# Varying an antibody Fv against RelB

Our target is the bacterial addiction module antitoxin RelB: MGMRYVISLHHIVTTRDIPKLDAFWRHTIRDGIREKLASKPELYGKPLRNTLKGCWGLRVGDYRVIYKIETSSVRIIAVIHRSRGYGEVASRV

We start from this Fv, with heavy (HC) and light (LC) chains each numbered sequentially: VH: QVQLVQSGAEVKKPGASVKVSCKASGYTFTDYDINWVRQAPGQGLEWMGEILDEAFPPYYDEKFQGRVTMTRDTSISTAYMELSRLRSDDTAVYYCAREDSRGGFYMDYWGQGTTVTVSS VL: DIQMTQSPSFLSASVGDRVTITCRASQSRIDYSAWYQQKPEKAPKRLIYKLTNLESGVPSRFSGSGSGTEFTLTISSLQPEDFATYYCQQLLGKTITFGQGTKLEIK

Computed backbone of the complex, before any changes:
Amino acid sequence: MGMRYVISLHHIVTTRDIPKLDAFWRHTIRDGIREKLASKPELYGKPLRNTLKGCWGLRVGDYRVIYKIETSSVRIIAVIHRSRGYGEVASRV
Amino acid sequence: QVQLVQSGAEVKKPGASVKVSCKASGYTFTDYDINWVRQAPGQGLEWMGEILDEAFPPYYDEKFQGRVTMTRDTSISTAYMELSRLRSDDTAVYYCAREDSRGGFYMDYWGQGTTVTVSS
Amino acid sequence: DIQMTQSPSFLSASVGDRVTITCRASQSRIDYSAWYQQKPEKAPKRLIYKLTNLESGVPSRFSGSGSGTEFTLTISSLQPEDFATYYCQQLLGKTITFGQGTKLEIK
Repeated sequence: MGMRYVISLHHIVTTRDIPKLDAFWRHTIRDGIREKLASKPELYGKPLRNTLKGCWGLRVGDYRVIYKIETSSVRIIAVIHRSRGYGEVASRV
Repeated sequence: QVQLVQSGAEVKKPGASVKVSCKASGYTFTDYDINWVRQAPGQGLEWMGEILDEAFPPYYDEKFQGRVTMTRDTSISTAYMELSRLRSDDTAVYYCAREDSRGGFYMDYWGQGTTVTVSS
Repeated sequence: DIQMTQSPSFLSASVGDRVTITCRASQSRIDYSAWYQQKPEKAPKRLIYKLTNLESGVPSRFSGSGSGTEFTLTISSLQPEDFATYYCQQLLGKTITFGQGTKLEIK
């Protein structure tokens, strides 16, 4: 097991995206980030294209976790419901 | 082997603040959440909020929003709950409890409780 | 708002009786529910988690079950040491919520 990635969250994730989740999804999404993205972000997520090129997406139920992989960290850009488009996420990159 | 040891009983006047500590041992502190639950005399359990790992902000029950602050110091494996602008109906036993964030939403180990009495 | 109702609030029963305590909520997330036992002046102790899983060291007379929005704690043969208050727990809306409690007294 190599180095684990440090997780950091975009301020809109902490102030808007997570606070509006119900308790089940708040915990489930956090668990997914801690278990999957801190260890093997390229294994569990998929690269995104177009306006989010360079970002990755992790599916957690009906939600998508959008992130960037950096040298020793994974930066969480957004947590969005799958019914929403990615348009507002591009302004956070 | 898992143990949560809380700070001692407090007597406070209305309008003051109280800060309760919860020192954890016997496990990797950063792998688990800490929940704060209180119980007024003769009453049931009331969830106050949770503090997760360093990356995630604490989440507070709406009734405590603006009066409660939950923090932790990972260098000494200690969690804190501070409640401000105390009222007499804040008199309660305050518990910290560990939650296994990987296995569910359940408080598997509890501190011994800290009695906070708010009286004139 | 989402509410959870625990019943009964008070129960008096004899040693050897089968007792059932029920929680009902407007959300069907009972698979992530738990039951706690609290004796006077003690912290709560987890008995059941994930609806049906018995905590290590808890006697087999305790069991959890449920379907839909309703879940139960059953004690198949009540013992004197089971005198306590029992709380259910579930995830409701944005919070972790406890039931109001059931005080169980042994006749």

Every structure and binding outcome here is a computed prediction, not a measurement.

## HC F56E with LC R29F and L91M

HC Phe56 rests against the target's Leu9, Ile18, Arg30 and Ile33, while LC Arg29 and Leu91 meet its Phe24. Together, these replacements are predicted to hurt binding badly, so the starting design remains the current lead.

The mutant cannot be placed reliably, leaving no new contacts to inspect. One plausible cost is putting a charge into a largely hydrophobic patch.

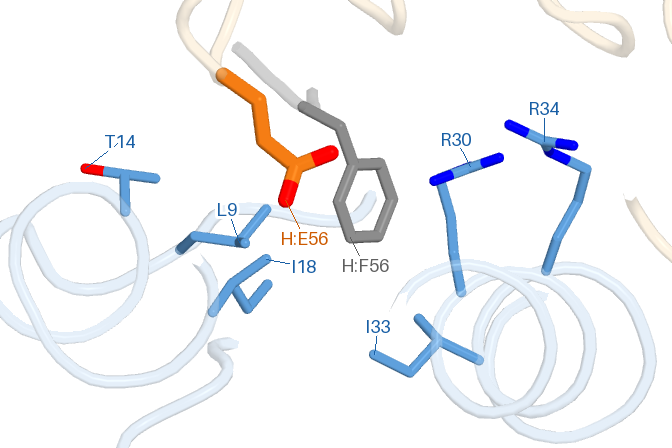
HC F56E near target Leu9, Ile18, Arg30 and Ile33, with the old side chain gray, the new one orange and target residues blue. Here and below, any dashes link polar atoms that lie close in one sampled model; the description keeps to bonds found in a majority of the models.

## HC D100E and R102S with LC T95S

HC Asp100 has no lasting contact, HC Arg102 grazes target Asp31 and Glu35, and LC Thr95 grazes target Ala23. In this mutant, predicted binding is about as strong as in the current lead, which we keep.

HC Glu100 stays unengaged, and the serines just reach target Glu35 and Ala23. These side chains probably contribute little directly.

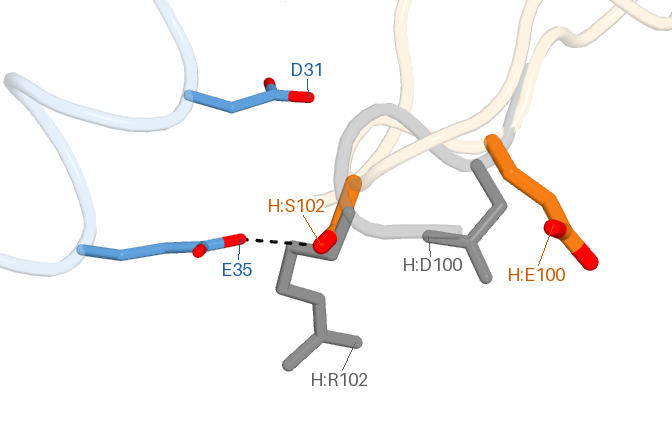
HC R102S and D100E with target Asp31 and Glu35.

## HC T30D and D31Q with LC R29D

HC Thr30 and Asp31 hydrogen-bond through their backbones to target Arg34, and LC Arg29 leans on target Phe24. The calculation suggests poorer binding, so we leave these behind.

HC Gln31 keeps its backbone bond, but HC Asp30 only brushes Arg34. LC Asp29 lets go of Phe24, and LC Ile30 steps in, apparently without making up for the losses.

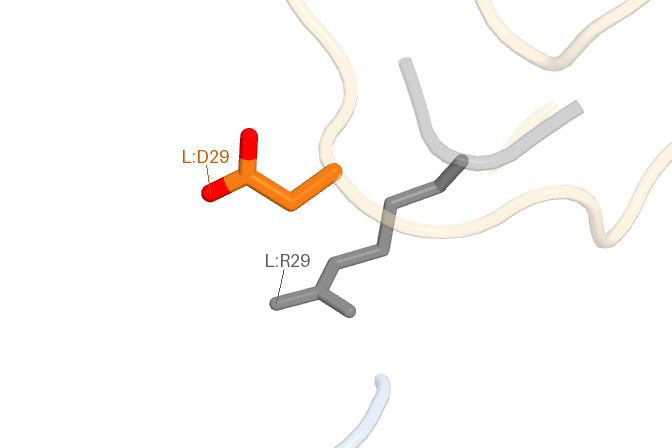
LC R29D, with the old binder overlaid on the new pose and no target residue near enough to draw.

## HC D33T and L52D

HC Asp33 forms salt bridges with target Arg30 and Arg34, and HC Leu52 lies against that same Arg30. This pair seems to matter little for predicted binding, and the current lead stands.

HC Thr33 hydrogen-bonds to Arg30, while HC Asp52 keeps the packing and bridges both arginines. HC Glu99 also pairs with Arg30. It looks as though a neighboring position can supply the negative charge.

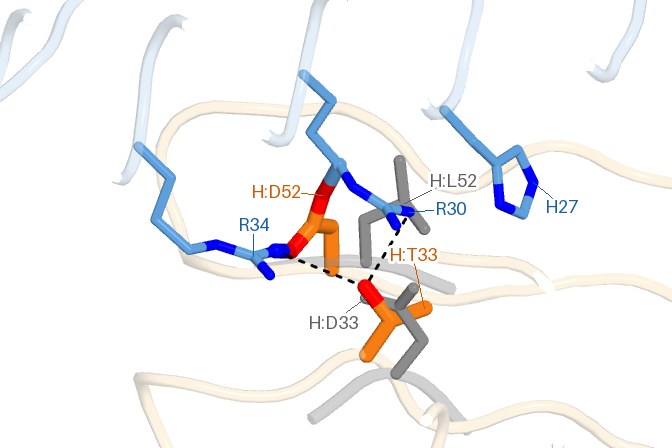
HC D33T and L52D with target His27, Arg30 and Arg34.

## LC T95D and I96T

LC Thr95 skims target Ala23, and LC Ile96 has no regular partner on the target. Here, modelled binding is weaker than in the current lead, and we drop both replacements.

Their contacts hardly change, and HC Glu99 even gains a salt bridge to target Arg30. The contacts do not explain this loss.

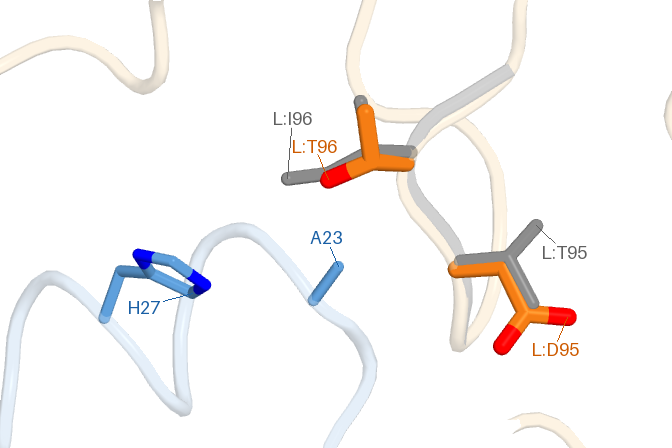
LC T95D and I96T with target Ala23 and His27.

## HC F56L and R102E

Recall that HC Phe56 spans target Leu9, Ile18, Arg30 and Ile33, while HC Arg102 grazes target Asp31 and Glu35. The prediction points to poorer binding, so neither replacement is kept.

HC Leu56 holds Leu9 and Arg30 but loses both isoleucines, and HC Glu102 is unengaged. HC Asp33 and Glu99 gain contacts with Arg30. Leucine may be too small for the patch, though we cannot separate the two replacements.

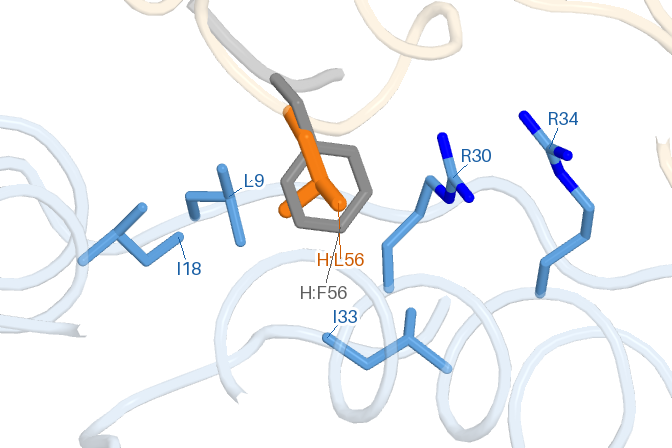
HC F56L with target Leu9, Ile18, Arg30, Ile33 and Arg34.

## HC E50W and S101E

HC Glu50 makes a salt bridge with target Arg26, and both touches and hydrogen-bonds to target His27. HC Ser101 hydrogen-bonds to target Arg34. These replacements seem to hurt predicted binding severely, and we discard them.

No trustworthy complex emerges. A bulky tryptophan cannot reproduce the salt bridge and may crowd the site, but S101E could share the blame.

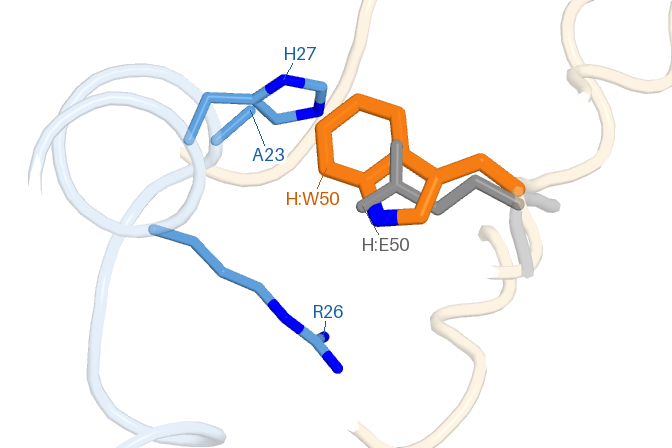
HC E50W with target Ala23, Arg26 and His27.

## HC D33F with LC R29E

HC Asp33 pairs with target Arg30 and Arg34, and LC Arg29 lies on target Phe24. This mutant's computed grip is weaker than that of the current lead, which stays.

HC Phe33 settles against target His27 and Arg30, HC Asp31 picks up a bridge to Arg34, and LC Glu29 disengages. Unlike in the D33T mutant, no acid takes over at Arg30. That may be the cost, along with the lost Phe24 contact.

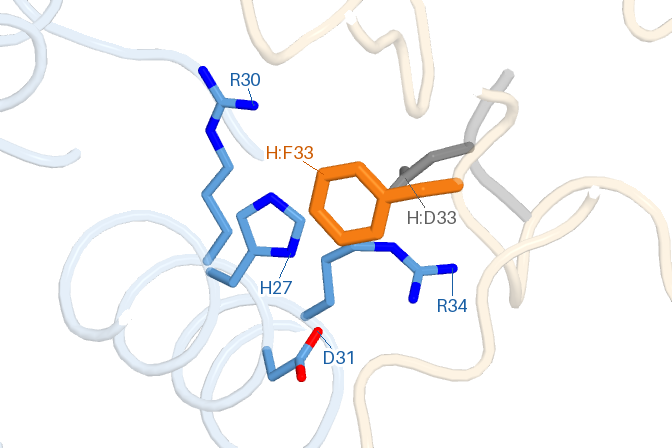
HC D33F with target His27, Arg30, Asp31 and Arg34.

## HC Y59E with LC R29T and G93S

HC Tyr59 rests on target Arg26 and LC Arg29 on target Phe24, while LC Gly93 shares a backbone-to-backbone hydrogen bond with target Ala23. The calculation suggests far poorer binding, so we keep none of these.

The complex is too uncertain to read. Perhaps serine disturbs a close backbone approach that glycine allows, but any of the replacements could be responsible.

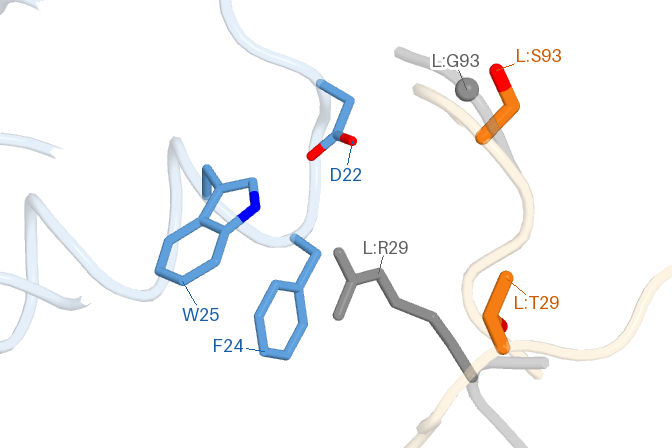
LC G93S and R29T with target Asp22, Phe24 and Trp25.

## LC L91P and T95S

LC Leu91 sits against target Phe24, and LC Thr95 just reaches target Ala23. This pair seems to help predicted binding, and the mutant becomes the current lead.

LC Pro91 only skims Ala23 and Phe24, and LC Ser95 still grazes Ala23. HC Glu99 gains a bridge to target Arg30, but we saw that in losing mutants too. The contacts offer no clear explanation, although proline might favor a useful loop shape.

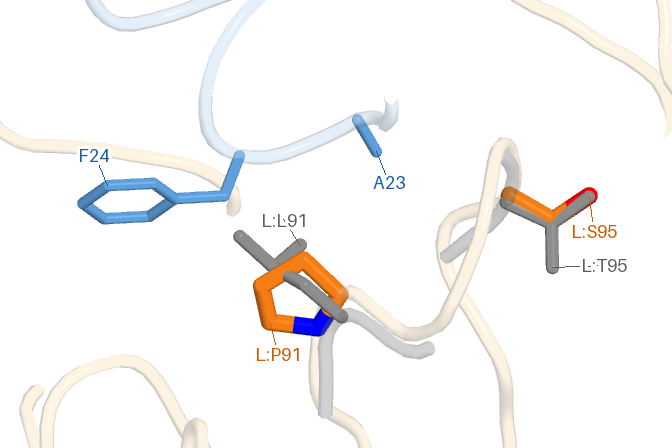
LC L91P and T95S with target Ala23 and Phe24.

## HC D53P, A55P and R102G

In the current lead, HC Asp53 forms a salt bridge with target Arg34, HC Ala55 touches target Ile7, and HC Arg102 has no stable contact. In this mutant, predicted binding is far stronger, and we carry all three replacements forward.

HC Pro53 lies against Arg34, whose charge is now met by HC Asp31. HC Pro55 covers target Ile7 and Leu9, HC Pro57 reaches target Ile18, and the HC Gly103 backbone hydrogen-bonds to target Asp31. Some links go: HC Glu99 to target Arg30, LC Arg29 to target Asp22, and LC Lys94 to target Pro19. The prolines may stiffen CDR-H2 against the hydrophobic patch, though R102G could also contribute.

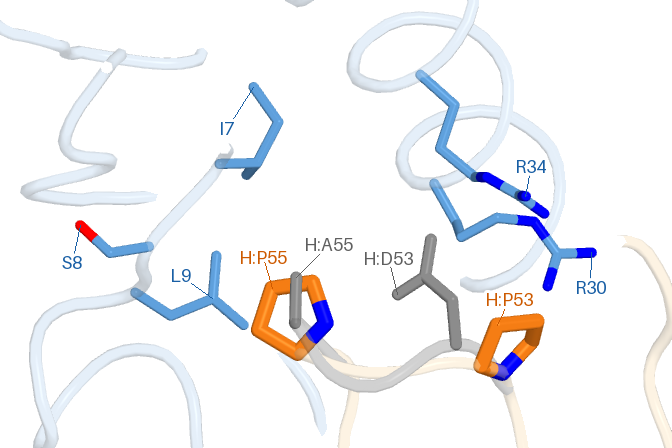
HC A55P and D53P with target Ile7, Ser8, Leu9, Arg30 and Arg34.

## HC L52Q and P55M

HC Leu52 leans on target Arg30, and HC Pro55 on target Ile7 and Leu9. The prediction indicates much poorer binding, so the current lead holds.

HC Gln52 leaves Arg30 and merely brushes target Arg34. HC Met55 keeps Ile7 but trades Leu9 for Arg34, which loses its packing with HC Pro53 and Phe56 and its salt bridge with HC Asp31. The longer, flexible side chains probably upset the loop's fit, despite backbone hydrogen bonds gained elsewhere.

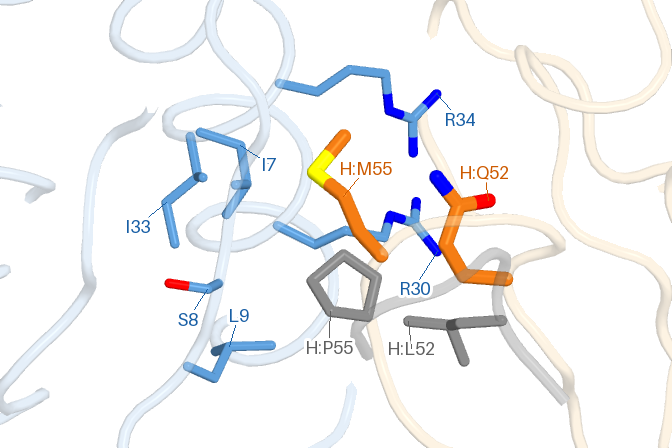
HC P55M and L52Q with target Ile7, Leu9, Arg30 and Arg34.

## LC D31E and I96L

LC Asp31 makes no lasting contact, and LC Ile96 lightly touches target Ala23 and His27. These replacements seem not to matter for predicted binding, and we do not adopt them.

Both new residues behave like the old. LC Arg29 regains its bridge to target Asp22, while HC Tyr59 and Phe105 slip off target Pro19 and Ala23, respectively. Conservative changes at the rim appear tolerable.

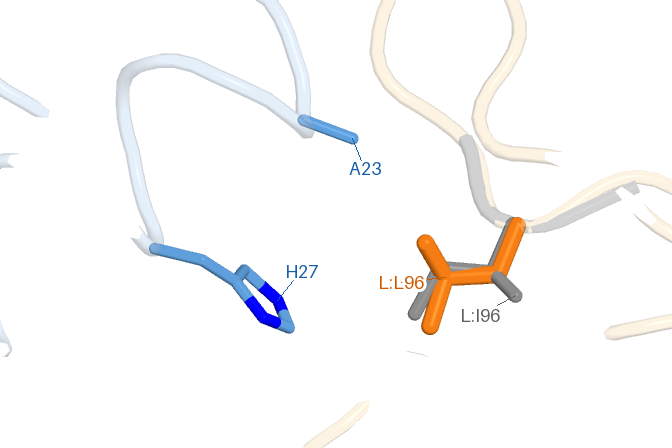
LC I96L with target Ala23 and His27.

## HC Y59S and E99A

HC Tyr59 lies across target Pro19 and Arg26, and HC Glu99 hydrogen-bonds to target His27. In this mutant, modelled binding is stronger, making it the current lead.

HC Ser59 still touches Arg26 and now hydrogen-bonds to it. HC Ala99 is unengaged, but the HC Gly103 backbone takes over at His27. LC Arg29 bridges to target Asp22 and LC Lys94 bonds to the Pro19 backbone, while HC Asp31 and Pro53 loosen from target Arg34. Smaller side chains may let the target helix settle differently, though neither replacement is tested alone.

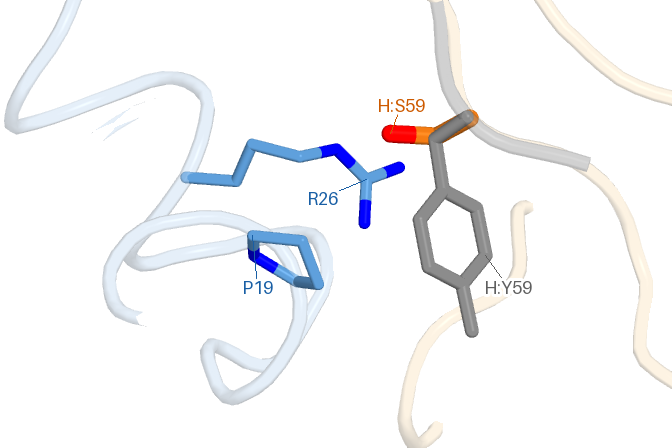
HC Y59S with target Pro19 and Arg26.

## HC D31S with LC S95G and I96V

All three contacts are faint: HC Asp31 with target Arg34, LC Ser95 with target Ala23, and LC Ile96 with target His27. The calculation suggests roughly unchanged binding, so we stay with the current lead.

HC Ser31 and LC Gly95 keep those glancing contacts, while LC Val96 falls out of reach. There was probably little here to lose.

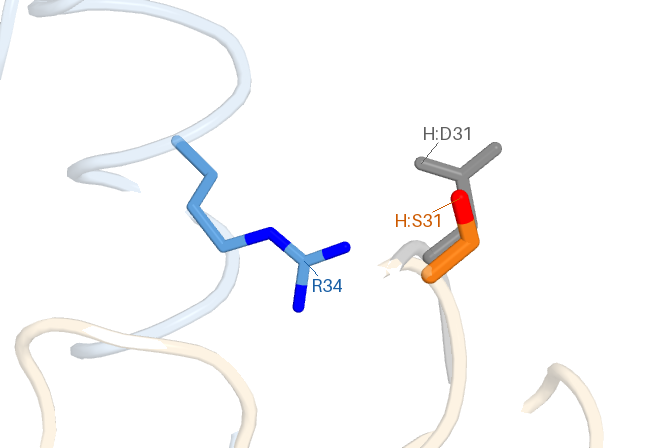
HC D31S with target Arg34.

## What RelB wants from a binder

The best design carries HC D53P, A55P, Y59S, E99A and R102G, plus LC L91P and T95S. Its interface is confidently modelled, and it is predicted to bind far better than the start.

Here is its sequence: VH: QVQLVQSGAEVKKPGASVKVSCKASGYTFTDYDINWVRQAPGQGLEWMGEILPEPFPPSYDEKFQGRVTMTRDTSISTAYMELSRLRSDDTAVYYCARADSGGGFYMDYWGQGTTVTVSS VL: DIQMTQSPSFLSASVGDRVTITCRASQSRIDYSAWYQQKPEKAPKRLIYKLTNLESGVPSRFSGSGSGTEFTLTISSLQPEDFATYYCQQPLGKSITFGQGTKLEIK

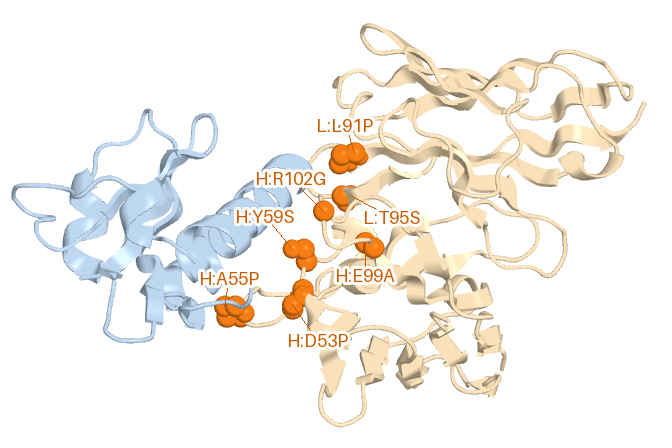
The final complex, with the target pale blue, the binder pale orange and side chains that differ from the start as orange spheres.

So what do the predictions favor? Over the target's Ile7, Leu9, Ile18 and Ile33, they favor a stiff, hydrophobic loop: HC Pro55, aromatic Phe56 and Pro57. Along the target helix, they favor acids facing arginines, with HC Glu50 at Arg26 and HC Asp33 at Arg30, although an acid at HC position 52 can apparently stand in for Asp33. HC Leu52 adds packing, and HC Ser59 and the Gly103 backbone add hydrogen bonds without bulk. Target Phe24 is best surrounded by rings and long side chains, from HC Phe105, LC Tyr32 and LC Arg29, while LC Gly93 and Lys94 hold the nearby target backbone.

The predictions discourage shrinking or charging HC Phe56, swapping the central acids for aromatics, and putting long, flexible residues at HC positions 52 and 55. Every mutant that replaces LC Arg29 also fares worse. All these replacements come in groups, so take each lesson about a single position as an inference.